The target is a tautomerase family protein from Alphaproteobacteria: MVYRTFHGRDTGVLSGFTGIYRIEVLSHSQDRRMPFNKLHVPQDLPASMCHAINDLLHECLVETCGVNPDDFFCIVSRYPADDMIFHPTFLGDRDPAATIVIEIALLAGRSDEQKEALFVDMRNRLAGIGFEPANSIMFLIENNPIDWSFSPAGSVKSVLGRSNG

The starting binder is an antibody Fv, numbered sequentially along each chain: VH: QVQLQQSGAELVRAGSSVKMSCKASGYSFTLYNMNWVKQRPGQGLEWIGYINPYKGKTSYNEKFKGKTTLTVDRSSSTAYMQLRSLTSEDAAVYFCARNKSRNFNYPLVILYSWGQGTTLTVSS VL: DIQMTQTTSSLSASLGDRVTISCRASQDLTVFLNWYQQKPDGTVKLLIYYTKILVSGVPSRFSGSGSGTDYSLTISNLEHEDIATYFCQQDHGLPATFGGGTKLEIK

Structure prediction before any mutation:
């Protein structure tokens, strides 16, 4: 039998599997792949600090959200202060010119508890390297294997479906 | 679990060369730089350099350029270090150590997992 | 090259003590300072990276602090397993360089 209380088991679809022997492991394996991160940072942030933030984010994702330690996709975008237009006090107290934005695209399936732990843990790590915790904005973009393409071979759903012979 | 298994102790004559190995397991070998570190008794630790296992690109501490050559065999997940023209100054314990970071474009040197070390003795 | 100095080459302390090991750099490291423990059998492990972030599984009695050129490792409530040599290492720039080490013994 398998794990998966939020996905039913059905013929021909990736919808749901239930408290079944060994296959709950297979669903978790897929959920652990392919985070794509964007770091939106002030123009003057040194590249070494961007690399440290990416490293901390990846470890945080591994520890809180079960991401595969070997997967890494990240781009860094840099902005002049005039292009970073953020409400200074919405649900916090931030300096817009010094705020970093961490955008995380990943496969759906993490719990509320995992997401809360991610945000808390990442802010603690940022504070540890000298970033003011209030000067960070984080959000997740969750989706499904059909929503990803890494090559001309097709979507992640198509490629993985072909190799599951 | 990450494991780095280094080759056994070496006793080598001055003037000759030696090649030691570091066999990696428990992770994707090509995704992380492999570093090498020298430890002489009473002299602490010296970073020798690293190799990127995917493309074979190296970065050496200038002190060890000309003395050392770092290579990899991707099919066996093994890193190698060759030392040439051995002198008594080369007698040391040599460690391989896997970098923490997967960032090949600007690698931070954070030595996350260490091998057990290979002792090199140089005879006159 | 960035010079790393650990002026105290050995320390002796009692079980349960708080010990601080100092490390000084020849230039500003921002936060790029790591700490390693080498046990008497020669095995080495990373304790702390980015000045104060503990590696998973390292006991919370270890802590790191510092900025600029001055850094320290603090061990509270010393235990027998803490007998080791401790090295700081900068990765602010290549070549990576280490301090000379501080050997900790428990009397």
């Amino acid at each position: 039998m398998v794990y998966r209380t939020f996905h039913g088991r059905d013929t021909g679809v990736l919808s749901g599997f239930t408290g079944i022997y060994r296959i709950e492991v297979l669903s978790h394996s897929q959920d652990r792949r392919m985070p794509f991160n964007k770091l939106h940072v002030p123009q003057d942030l040194p590249a070494s600090m961007c690399h440290a933030i990416n490293d901390l984010l990846h470890e945080c994702l591994v520890e809180t959200c079960g991401v595969n330690p070997d997967d890494f996709f990240c781009i860094v975008s840099r902005y002049p202060a005039d292009d970073m237009i953020f409400h200074p006090t919405f649900l916090g107290d931030r300096d817009p010119a010094a705020t970093i934005v961490i955008e995380i695209a990943l496969l759906a399936g993490r719990s509320d508890e995992q997401k809360e732990a991610l945000f808390v843990d990442m802010r603690n790590r940022l504070a540890g390297i000298g970033f003011e915790p209030a000067n960070s904005i984080m959000f997740l973009i969750e989706n499904n294997p059909i929503d990803w393409s890494f090559s001309p071979a097709g979507s992640v759903k198509s490629v993985l479906g072909r190799s599951n012979g | 679990q990450v494991q780095l298994q280094q080759s056994g102790a070496e006793l080598v004559r001055a003037g000759s060369s030696v090649k030691m190995s570091c066999k990696a397991s428990g992770y994707s070998f090509t995704l992380y730089n492999m570093n090498w570190v020298k430890q002489r008794p009473g002299q602490g630790l010296e970073w020798i350099g690293y190799i990127n296992p995917y493309k074979g690109k190296t970065s050496y501490n200038e002190k060890f350029k000309g003395k050392t050559t770092l290579t990899v065999d991707r099919s066996s997940s093994t890193a190698y270090m060759q030392l040439r023209s051995l002198t008594s100054e080369d007698a040391a314990v040599y460690f391989c150590a896997r970098n923490k970071s997967r960032n090949f474009n600007y690698p931070l040197v954070i030595l996350y997992s260490w091998g057990q070390g290979t002792t090199l003795t140089v005879s006159s | 090259d960035i010079q790393m100095t650990q002026t105290t080459s050995s320390l002796s302390a009692s079980l349960g003590d708080r010990v601080t090991i100092s490390c000084r750099a020849s230039q500003d490291l921002t936060v790029f300072l790591n700490w390693y423990q080498q046990k008497p059998d020669g095995t080495v492990k990373l304790l702390i990276y980015y000045t104060k972030i503990l590696v998973s599984g390292v006991p919370s009695r270890f802590s790191g602090s510092g900025s600029g050129t001055d850094y320290s490792l603090t061990i509270s409530n010393l235990e027998h397993e803490d007998i080791a040599t401790y090295f700081c290492q900068q990765d602010h720039g290549l070549p990576a360089t280490f301090g000379g080490g501080t050997k900790l013994e428990i009397k």

The site includes a target helical stretch running from Ser48 to Glu63, the helical residues Arg125, Gly128 and Ile129, and a loop bearing Pro69, Asp70 and Phe72. It mixes hydrophobic side chains with charged ones, mostly acidic. All structures and binding effects described here are computed predictions, and none has been measured. Each design is compared with the parent sequence, meaning the best one so far.

## Design 1

Heavy-chain Tyr106Ala + light-chain Phe32Tyr alters a CDR-H3 ring lying against target Ser48 and His51, and a CDR-L1 ring against target Ser48 and Met49. The prediction: a much worse binder. No reliable pose emerges. Removing one ring or adding a hydroxyl to the other could disturb this patch, but the effects cannot be separated.

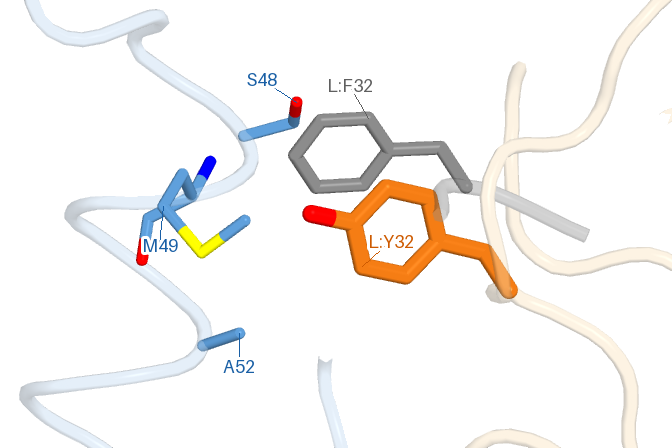
Light-chain Phe32Tyr near target Ser48, Met49 and Ala52, with the old side chain gray, the new one orange and target residues blue. In every panel, a dashed line is a polar contact in that particular model; only those that persist from model to model count as bonds in the text.

## Design 2

Heavy-chain Lys100Val + Tyr106Phe replaces the CDR-H3 lysine that forms salt bridges with target Asp55 and Glu59, along with the tyrosine on target Ser48 and His51. In summary, a large predicted setback. The model cannot place the binder with confidence. Valine cannot pair with acids, a plausible cause, though the missing tyrosine hydroxyl may also matter.

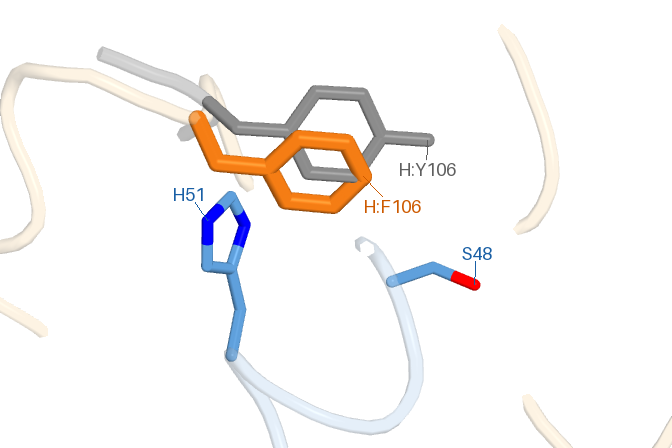
Heavy-chain Tyr106Phe laid onto the parent pose, with target Ser48 and His51.

## Design 3

Heavy-chain Arg102Met changes a CDR-H3 residue that hydrogen-bonds to target His58 and rests against both it and Phe72. Carrying it, the binder is predicted to be about as strong as the parent sequence. Methionine loses the hydrogen bond but contacts target His58, Asp70 and Phe72, suggesting that a long, flexible side chain suffices here without a charge.

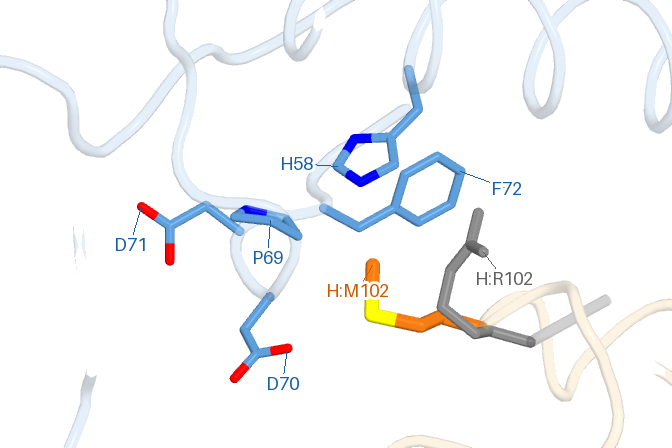
Heavy-chain Arg102Met with target His58, Asp70 and Phe72.

## Design 4

Heavy-chain Tyr106His + light-chain Tyr50Val swaps the ring on target Ser48 and His51, plus a CDR-L2 tyrosine that covers target Ala52, Leu56 and Ile129 and hydrogen-bonds to Asp55. The change seems to hurt predicted binding badly. No dependable pose results. Valine lacks the tyrosine's reach and hydroxyl, although the histidine may share the blame.

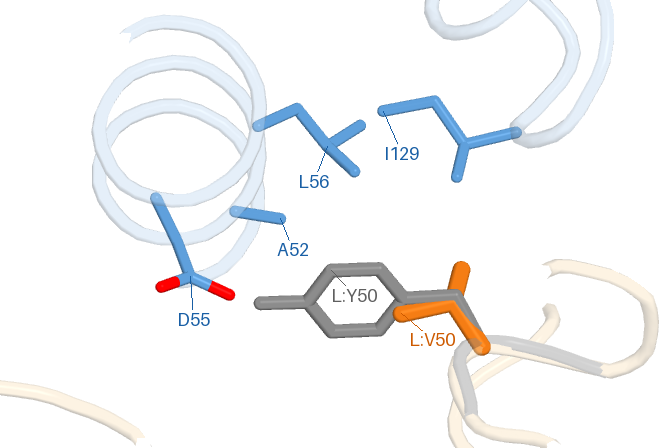
Light-chain Tyr50Val laid onto the parent pose, with target Ala52, Asp55, Leu56 and Ile129.

## Design 5

Light-chain Tyr50Asp alone replaces that same tyrosine over target Ala52, Asp55, Leu56 and Ile129. The computed result: a much worse binder. Its placement is again uncertain. Aspartate probably fails to cover the hydrophobic patch, and it would bring a negative charge close to target Asp55.

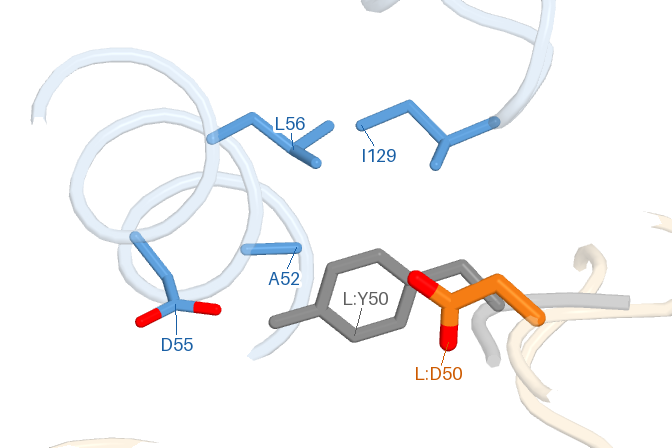
Light-chain Tyr50Asp with target Ala52, Asp55, Leu56 and Ile129.

## Design 6

Heavy-chain Lys100Arg exchanges the lysine paired with target Asp55 and Glu59 for another base. Overall, the predicted change is neutral. Arginine keeps both salt bridges, so positive charge on a long side chain appears to matter more than the exact end group.

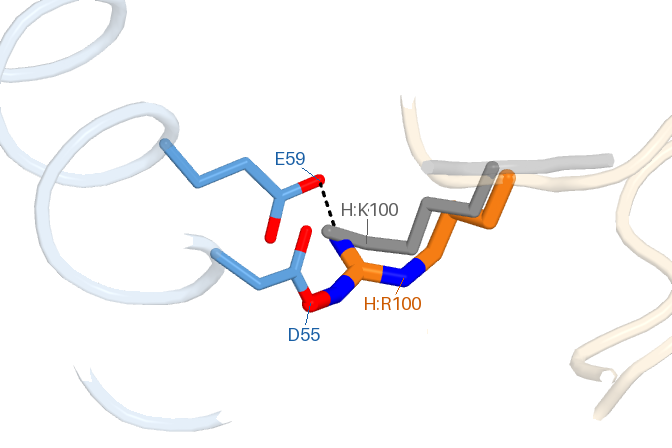
Heavy-chain Lys100Arg with target Asp55 and Glu59.

## Design 7

Light-chain Lys52Arg alters a CDR-L2 residue resting on target Gly128. With it, the binder is expected to be stronger than the parent sequence. Arginine keeps that contact, while heavy-chain Arg102 gains a hydrogen bond to the target Pro69 backbone and light-chain Tyr50 settles against target Asp55. The broad guanidinium group may suit the exposed backbone at glycine, but the local contacts do not explain the gain. The substitution is carried forward.

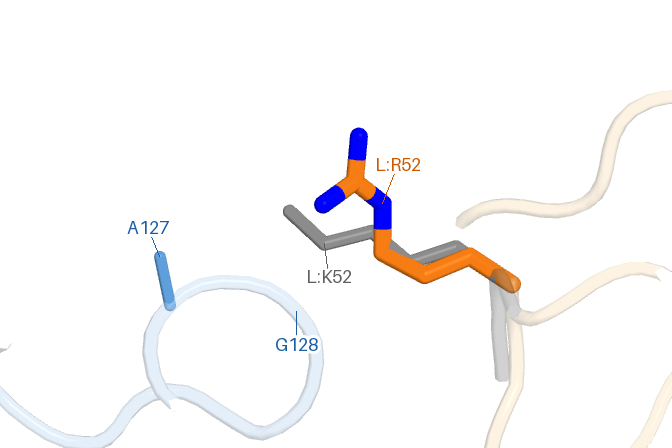
Light-chain Lys52Arg with target Ala127 and Gly128.

## Design 8

Heavy-chain Leu108Pro + light-chain Ile53Gln changes a CDR-H3 leucine against target His51 and a CDR-L2 isoleucine that only grazes target Leu56 and Ile129. The pair seems to help predicted binding. The pose shifts, and the glutamine lies against target Leu56 and Arg125, hydrogen-bonding to the arginine's side chain and backbone. Light-chain Tyr49, in the framework, trades its hydrogen bond with target Glu59 for one with Arg125.

The proline hardly reaches target Asp55, and heavy-chain Tyr106 loses its packing. The new polar network could explain the gain, but proline may also reshape the loop. Both substitutions are kept.

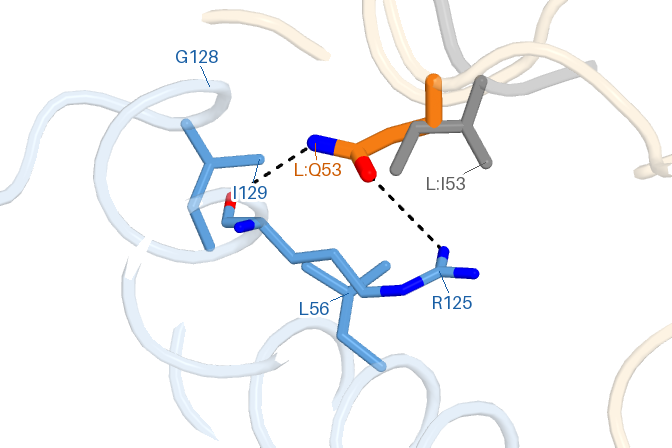
Light-chain Ile53Gln with target Leu56, Arg125, Gly128 and Ile129.

## Design 9

Heavy-chain Tyr106Leu + light-chain Phe32Ser replaces a tyrosine now just brushing target His51 and the phenylalanine on target Ser48 and Met49. The prediction: a far worse binder. In a shifted pose, leucine still only brushes target His51, serine scarcely meets target Ser48, and light-chain Gln53 loses a hydrogen bond to target Arg125. Uncovering target Met49 is a plausible cost, though neither substitution is isolated.

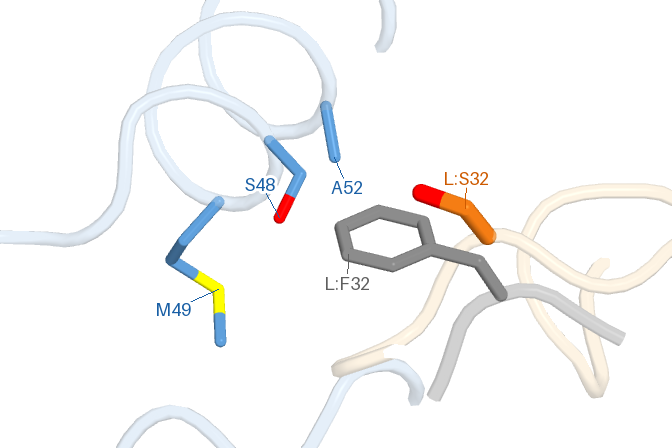
Light-chain Phe32Ser with target Ser48, Met49 and Ala52.

## Design 10

Light-chain Gln53Asp changes the glutamine that contacts target Leu56 and hydrogen-bonds to Arg125. In sum, a predicted setback. Aspartate forms a salt bridge with target Arg125, but the pose moves and the backbone hydrogen bond goes. Both this position and light-chain Tyr49 lose their packing on target Leu56. An ion pair apparently cannot make up for glutamine's length and its ability to donate a hydrogen bond.

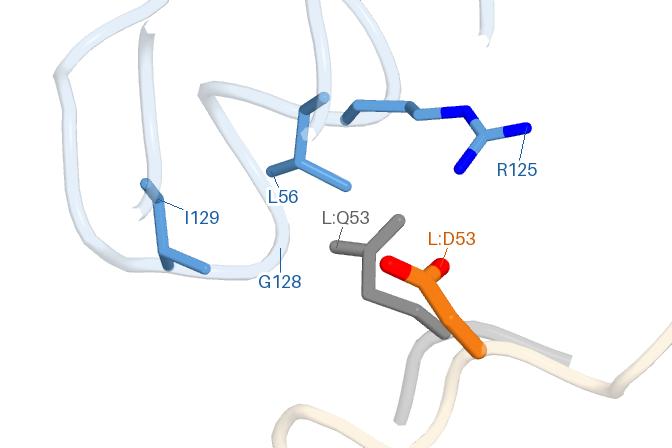
Light-chain Gln53Asp with target Leu56 and Arg125.

## Design 11

Heavy-chain Ser28Thr modifies a CDR-H1 residue hydrogen-bonded to target Asp70. Carrying it, the binder is probably no different from the parent sequence in predicted strength. Threonine preserves the bond, and heavy-chain Leu31 picks up contact with target Phe72. Either small hydroxyl side chain seems adequate.

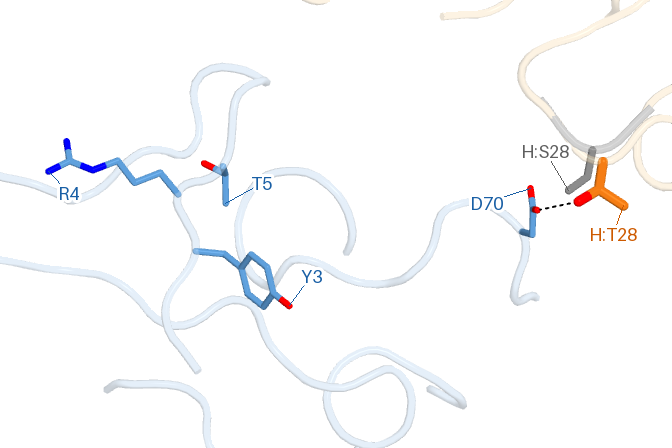
Heavy-chain Ser28Thr with target Asp70 and nearby Tyr3, Arg4 and Thr5.

## Design 12

Heavy-chain Leu31Val shortens a CDR-H1 side chain lying against target Asp70. The change seems to do little to computed binding. Valine contacts target Phe72 instead, while heavy-chain Ser28 moves against target Asp70, so the contacts appear simply to be redistributed.

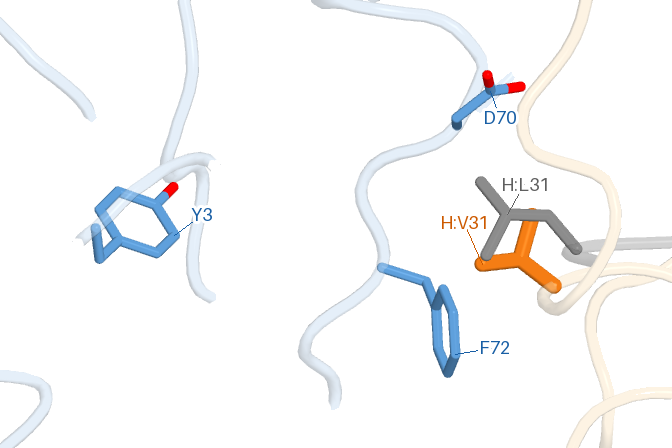
Heavy-chain Leu31Val with target Tyr3, Asp70 and Phe72.

## Design 13

Light-chain Tyr50Arg replaces the ring that spans target Ala52, Leu56 and Ile129 and hydrogen-bonds to Asp55. The modelled outcome: a much worse binder. The pose shifts, and arginine contacts only target Ala52, forming no salt bridge with Asp55. Light-chain Phe32 also loses target Met49. Since both charges fare badly at this position, the likely need is for the ring's broad hydrophobic face, perhaps together with its hydroxyl.

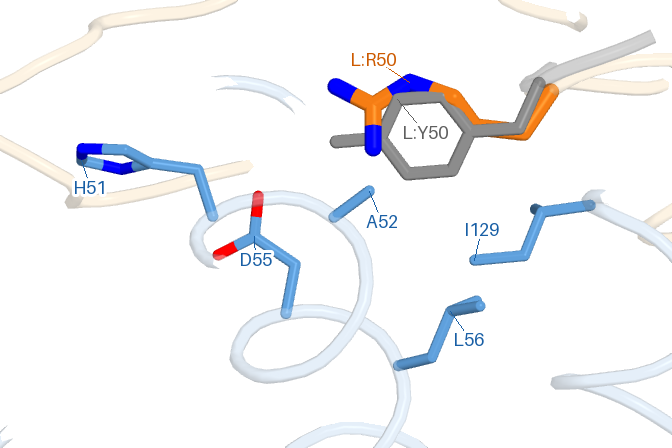
Light-chain Tyr50Arg with target Ala52, Asp55, Leu56 and Ile129.

## Design 14

Heavy-chain Tyr32Gln changes a CDR-H1 ring that makes only glancing contact with target Pro69 and Asp70. In summary, a predicted improvement. Glutamine has no consistent target contact, but the pose adjusts. Heavy-chain Arg102 gives up its hydrogen bond to target His58, lies against target Pro69 and forms a salt bridge with target Asp70. Heavy-chain Tyr106 returns to target His51. The benefit looks indirect, perhaps because removing the ring lets the arginine settle against the target loop. This becomes the parent sequence.

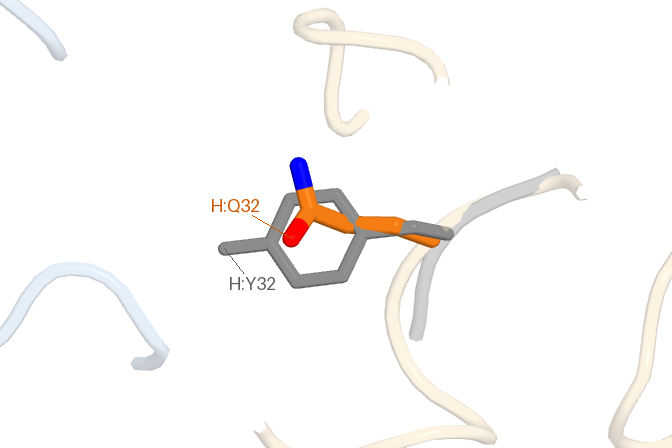
Heavy-chain Tyr32Gln with the old binder laid onto the new pose, and no target residue close enough to draw.

## Design 15

Light-chain Val31Leu enlarges a CDR-L1 residue resting on target Ile129. With it, the binder is expected to be weaker than the parent sequence. Leucine keeps the contact and light-chain Phe32 adds one with target Ala52, so the contacts do not account for the decline. Valine's compact shape may simply fit better.

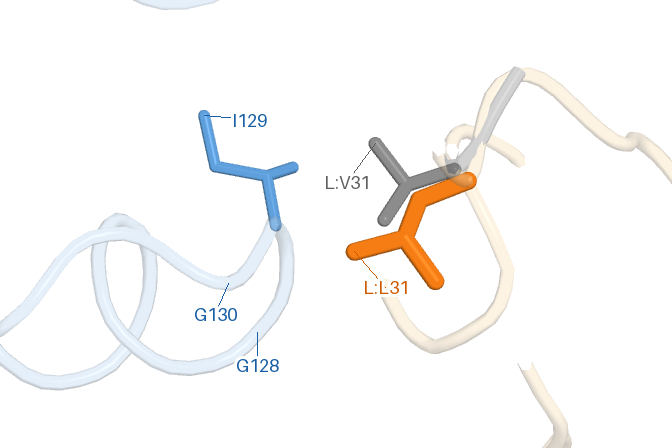
Light-chain Val31Leu with target Gly128, Ile129 and Gly130.

## Design 16

Heavy-chain Tyr54Thr + light-chain Val31Asp alters a CDR-H2 tyrosine with no lasting target contact, and the valine on target Ile129. The change seems to hurt predicted binding severely. The pose moves, threonine remains out of contact, and aspartate only skims target Gly128, Ile129 and Gly130. A charge is probably ill suited to this nonpolar spot, though an indirect effect of the threonine cannot be excluded.

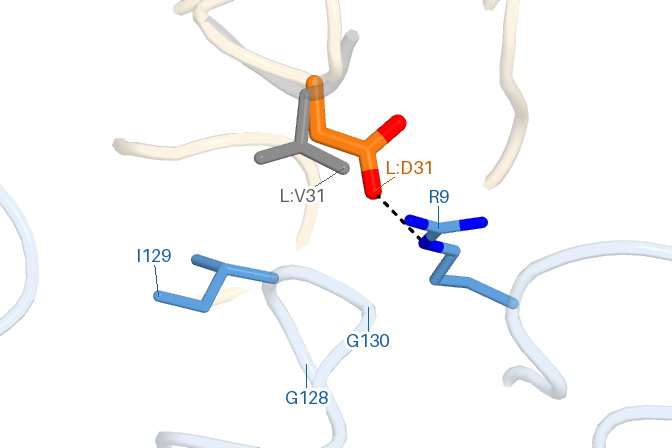
Light-chain Val31Asp with the old binder laid onto the new pose, showing target Gly128, Ile129 and Gly130.

## The overall best and what the target favors

Design 14 is the best overall, with a confidently modelled interface and far better predicted binding than the start. It carries heavy-chain Tyr32Gln + Leu108Pro and light-chain Lys52Arg + Ile53Gln: VH: QVQLQQSGAELVRAGSSVKMSCKASGYSFTLQNMNWVKQRPGQGLEWIGYINPYKGKTSYNEKFKGKTTLTVDRSSSTAYMQLRSLTSEDAAVYFCARNKSRNFNYPPVILYSWGQGTTLTVSS VL: DIQMTQTTSSLSASLGDRVTISCRASQDLTVFLNWYQQKPDGTVKLLIYYTRQLVSGVPSRFSGSGSGTDYSLTISNLEHEDIATYFCQQDHGLPATFGGGTKLEIK

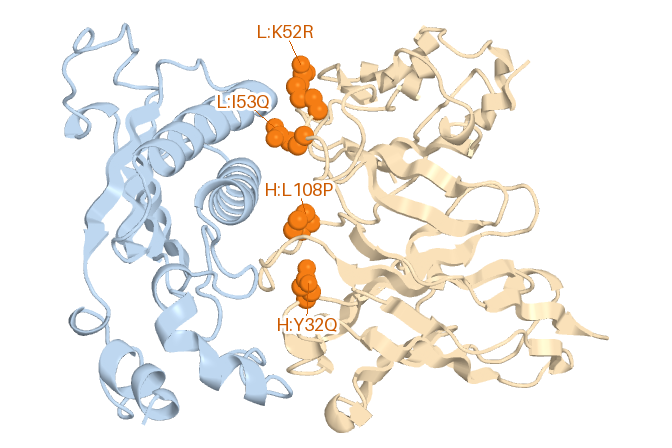
The final complex, with the target pale blue, the binder pale orange and side chains that differ from the start as orange spheres.

The predictions favor keeping light-chain Tyr50 over target Ala52 and Leu56, with its hydroxyl on Asp55, and light-chain Val31 against target Ile129. Around them, they favor light-chain Arg52, which finally hydrogen-bonds to the target Gly128 backbone, and light-chain Gln53 alongside Tyr49 at target Leu56 and Arg125. Light-chain Phe32 on target Ser48 and Met49 and heavy-chain Tyr106 on target His51 are safest retained, although they were only ever changed in pairs.

The target's acids suit basic and hydroxyl partners. Heavy-chain position 100 accepts lysine or arginine, and in the final pose Lys100 pairs with target Glu59 while heavy-chain Ser101 bonds to target Asp55. At the target loop, heavy-chain position 28 takes serine or threonine, and position 31 leucine or valine. Heavy-chain position 102 suits a long side chain, though methionine was tried only before the arginine's salt bridge to target Asp70 appeared. Glutamine is favored over tyrosine at heavy-chain position 32.

The predictions argue against either charge at light-chain position 50, leucine and probably aspartate at light-chain position 31, and giving up the packing and backbone bond of light-chain Gln53 for a salt bridge.